# Shaping a minibinder against the glycerol operon regulatory protein

The target is the glycerol operon regulatory protein from Amycolatopsis.

Target sequence: MSHGRHFVRSVARAMAVLHAFSADRPELTLSQAAKATGLDRATVRRLLLTLTELGYVTRHDRVFRLAPRTMDLGRAYLAGQSALAAPDHQS

Starting binder: SRAERLRRRLEEKAEEYSESFRDAFREGIISREEFEDFIDYLERMHARIIELLRRGDEDEAAFLLFILEKGMQAALDWIEEERRRRRRRRRGRS

All structures and binding effects described here are predicted by computation, and none is measured in the laboratory.

## Helix 2 and the site around target L66

The first step applies R48H/D77N to the starting binder, and the result is predicted to bind more tightly. On binder helix 2, R48 lies against target Y77 and Q81 and hydrogen-bonds to the latter; H48 gives up that bond but also reaches target L78. On helix 3, D77 only grazes target P26 and R65, whereas N77 rests on R65 and hydrogen-bonds to the backbone of target L66. Elsewhere, binder Q73 gains contact with L66, while binder D37 loses its salt bridge to target R75 and binder E60 its hydrogen bond to target Y77. Neither mutation can be credited alone, and both enter the template, the best design so far.

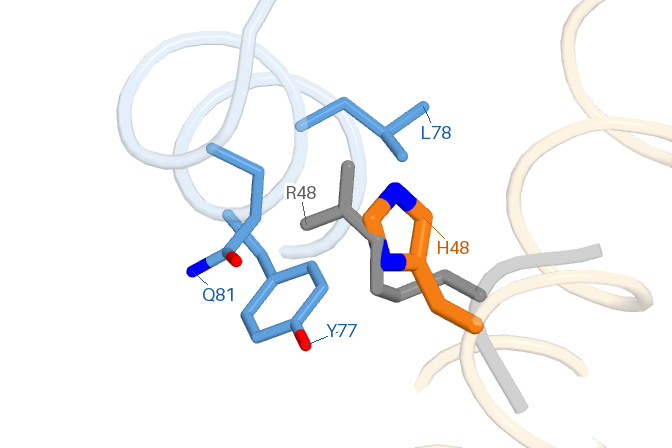
R48H beside target Y77, L78 and Q81, with the old side chain in gray, the new one in orange and target residues in blue. Here and below, any dashes link polar atoms that lie close in one sampled model; some don't hold up in repeat predictions, and the text doesn't count them.

Q73I, on helix 3, brings a predicted gain and is carried forward. The glutamine touches target P26 and L66, and isoleucine keeps both while adding S22 and A23 in the target loop. A compact, branched hydrocarbon probably fits between this loop and the strand better than a polar amide does.

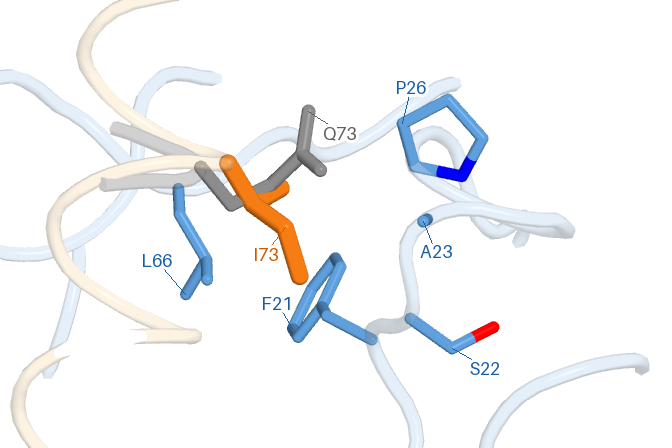
Q73I among target S22, A23, P26 and L66.

With I73F, predicted binding is much weaker. The isoleucine's contacts with loop and strand give way to a complex that cannot be modelled reliably. Phenylalanine is also hydrophobic, so the likely difficulty is the size and rigidity of its ring. The template keeps I73.

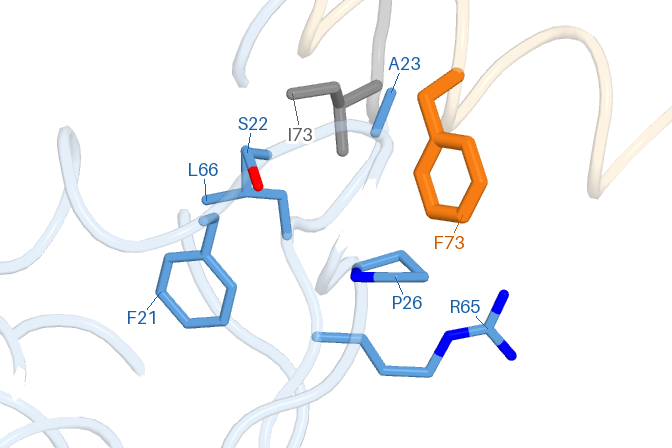
I73F with target S22, A23, P26, R65 and L66.

I73K produces a large predicted loss and is discarded. Again the binder finds no dependable placement, so there are no new contacts to interpret. Partly burying a charge where isoleucine meets target P26 and L66 would plausibly be costly.

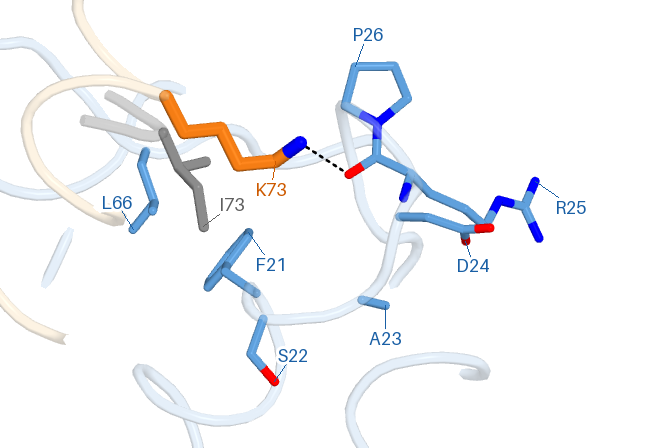
I73K alongside target residues F21 to P26 and L66.

The I73E variant is predicted to bind much more weakly. Glutamate touches target S22 and hydrogen-bonds to the backbone of A23, but leaves P26 and L66. Binder K70 also loses a hydrogen bond to the backbone of target H19, although binder D37 regains its salt bridge. The new polar interactions seem a poor exchange for nonpolar packing, and I73 stays.

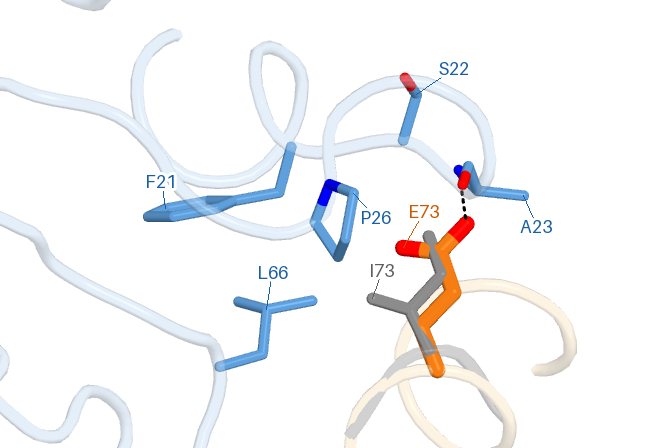
I73E near target S22, A23, P26 and L66.

## The target's helical surface and adjoining strand

F66L/I67V shrinks two neighbouring side chains on helix 3, and predicted binding is much weaker. Binder F66 covers target M15 and H19, while the leucine reaches only H19. Binder I67 sits against target L73, while valine merely brushes L73 and G74. Binder E60 gains contact with target Y77, but the thinner hydrophobic packing probably matters more. The loss cannot be divided between the mutations, and neither is kept.

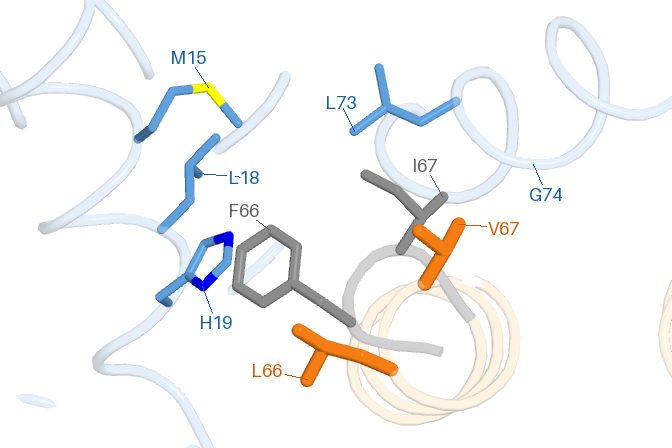
F66L/I67V facing target M15, L18, H19, L73 and G74.

F38W/H48L, on helix 2, gives a predicted loss. Tryptophan meets target M71 as phenylalanine does, and leucine keeps the histidine's partners, target Y77, L78 and Q81. Binder D37 even pairs with target R75, and binder E60 touches Y77. These contacts do not explain the result, and the template is unchanged.

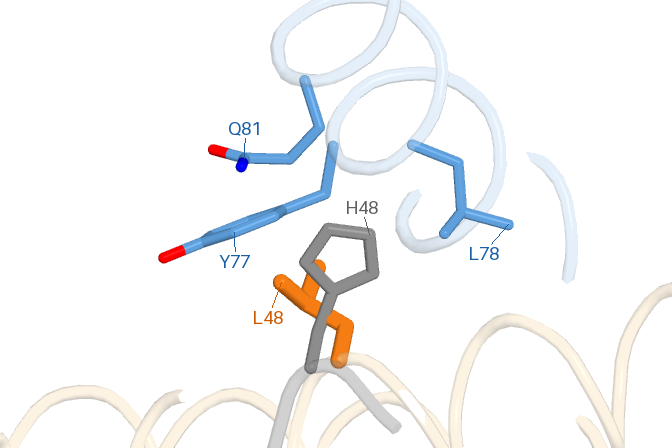
H48L against target Y77, L78 and Q81.

N77D restores the starting residue on helix 3 and is predicted to bind much more weakly. Aspartate stays against target R65 and forms a salt bridge with it, but loses the hydrogen bond to the target L66 backbone and lies near the negative target E27. An asparagine amide can donate a hydrogen bond to a backbone carbonyl, which a carboxylate cannot. N77 is retained, and this reversal suggests that it contributes to the gain in the first step.

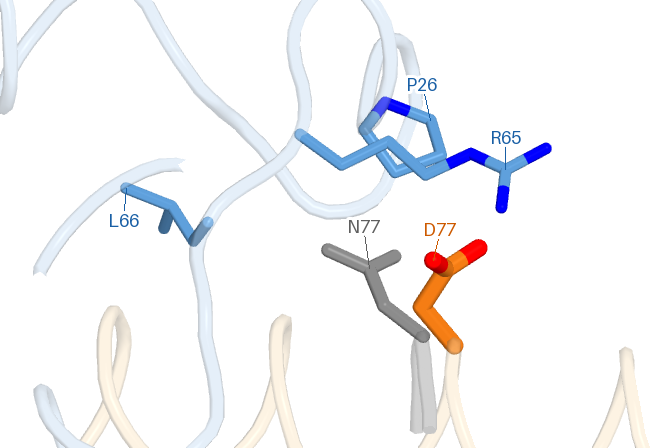
N77D beside target P26, R65 and L66.

For F63Y/W78I, both on helix 3, predicted binding is weaker. F63 has only marginal contact with target M15, and tyrosine has no lasting partner. Isoleucine, like W78, rests on target P68. A broad indole may cover the proline ring better, but this step does not separate that effect from the tyrosine's. The salt bridge from binder D37 to target R75 returns, yet the pair is dropped.

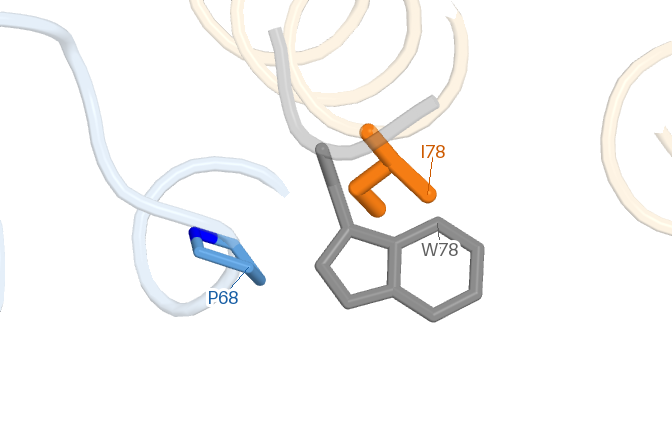
W78I next to target P68.

## Around target M71, L73 and G74

M45L, on helix 2, is predicted to bind more tightly and joins the template. Both side chains lie against target G74 and L78, and the only added contact is elsewhere, between binder A75 and target M71. Glycine leaves a shallow hollow on the target helix, which leucine, being less flexible than methionine, may fill at a smaller cost in mobility.

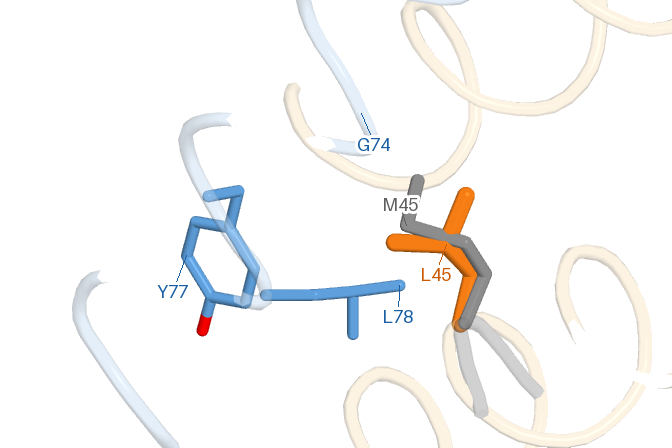
M45L with target G74, Y77 and L78.

N77D, now made on the template containing L45, causes a large predicted loss. The bond to the target L66 backbone disappears, aspartate only skims target P26 and R65, and binder A75 parts from target M71. The missing backbone bond is common to both reversals, making it the likeliest cause. N77 remains.

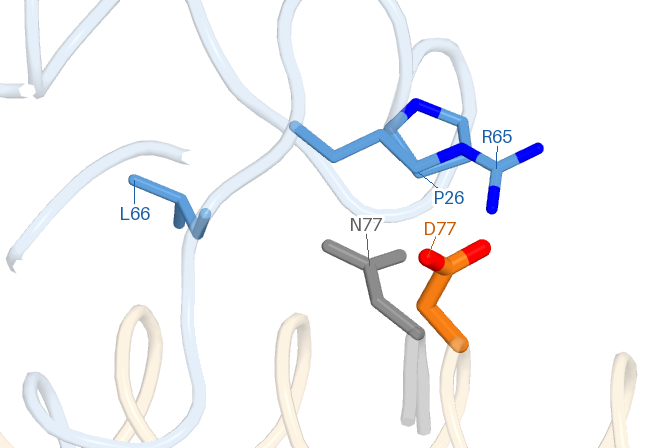
N77D near target P26, R65 and L66.

With I67Y on helix 3, predicted binding is much weaker. Tyrosine preserves the contact with target L73, but binder A75 no longer reaches target M71. The larger ring may disturb how the helix seats, although the contacts offer only indirect evidence. The mutation is not kept.

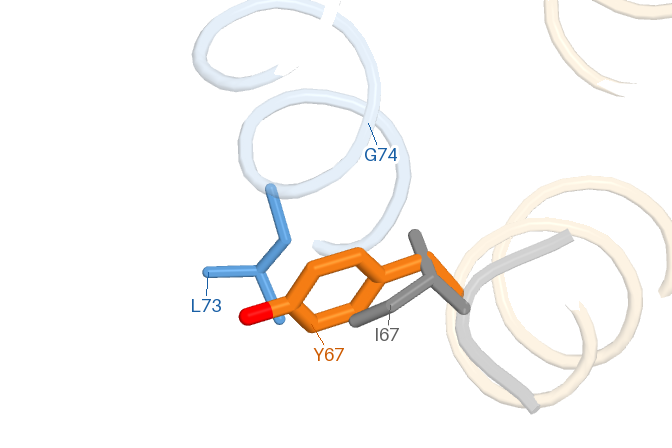
I67Y opposite target L73 and G74.

Y41F/R44S, on helix 2, results in a large predicted loss and is set aside. Phenylalanine keeps the tyrosine's packing against target M71, G74 and R75, but lacks the hydroxyl that bonds to the M71 backbone. Serine, though far shorter than arginine, still touches target L78. The lost hydrogen bond is a plausible cause, but this step alone cannot establish it.

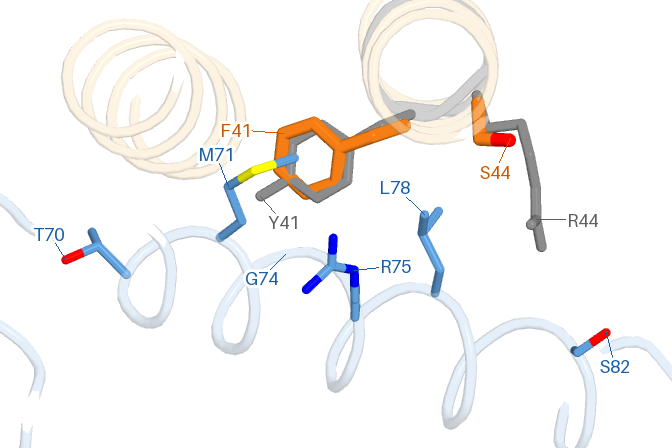
Y41F/R44S along target M71, G74, R75 and L78.

The I67D variant is predicted to bind much more weakly, and the template keeps isoleucine. No trustworthy arrangement of the complex emerges. Aspartate would put a short, charged group where isoleucine meets the nonpolar target L73. Together with the valine and tyrosine variants, this suggests that position 67 is sensitive to both size and polarity.

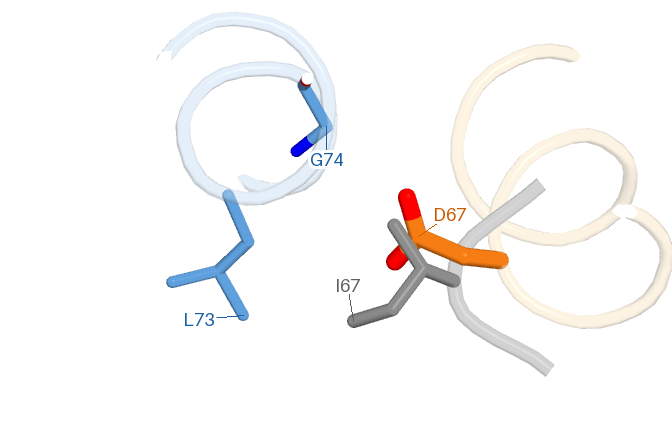
I67D beside target L73 and G74.

## The binder's tail and the surface at target L78

R93I, in the loop at the binder's C terminus, leaves predicted binding about the same. Neither residue makes a persistent contact with the target, which probably explains why exchanging a charge for a hydrocarbon matters so little. The template retains R93.

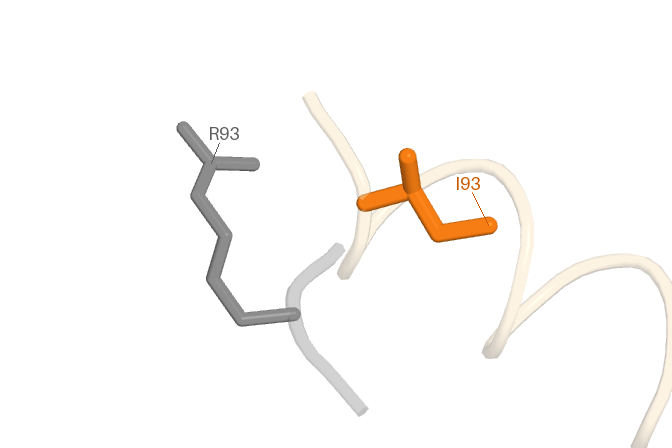
R93I, with the old binder laid onto the new pose and no target residue near enough to draw.

R44S on its own leaves predicted binding essentially unchanged and is not adopted. Arginine and serine both touch target L78, so the long, charged side chain appears dispensable. The loss with Y41F/R44S therefore points to Y41F and its missing hydroxyl, although an effect specific to the combination remains possible.

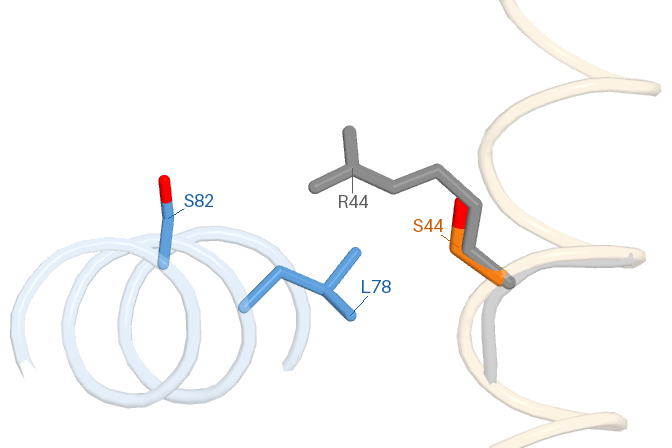
R44S next to target L78 and S82.

## The interface as a whole

The best design carries M45L/R48H/Q73I/D77N and is predicted to bind far more tightly than the starting binder.

Final binder: SRAERLRRRLEEKAEEYSESFRDAFREGIISREEFEDFIDYLERLHAHIIELLRRGDEDEAAFLLFILEKGMIAALNWIEEERRRRRRRRRGRS

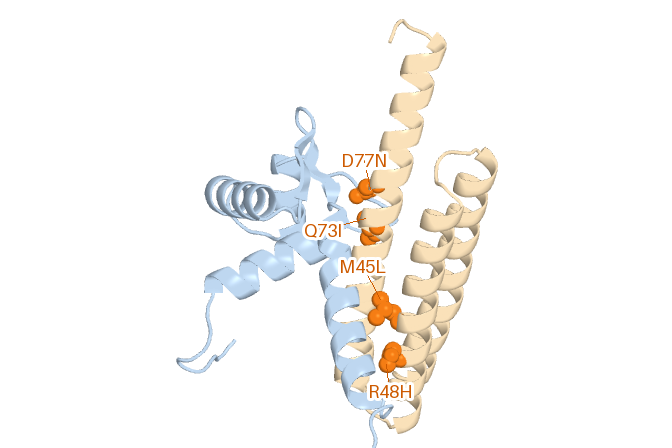
The whole final complex, with the target in pale blue, the binder in pale orange and side chains that differ from the start as orange spheres.

The predictions favor closely fitted hydrophobic side chains on two binder helices. Leucine at position 45 suits target G74 and L78, isoleucine at 67 suits target L73, and isoleucine at 73 spans the target's S22, A23, P26 and L66. Binder F38, H48, F66 and W78 extend this surface over target M71, Y77, H19 and P68, respectively. They are reasonable to retain, although the evidence for each comes only from paired mutations.

Among polar contacts, the predictions favor hydrogen bonds to the target backbone, from binder N77 to target L66 and, by inference, from binder Y41 to target M71. Salt bridges are a poorer guide, since those to target R65 and R75 appear in several variants predicted to bind more weakly. Binder position 44 tolerates serine, and position 93 tolerates isoleucine. The changes to avoid are the aromatic or charged replacements tried at 67 and 73, aspartate at 77, shrinking 66 and 67 together, and probably removing the hydroxyl at 41.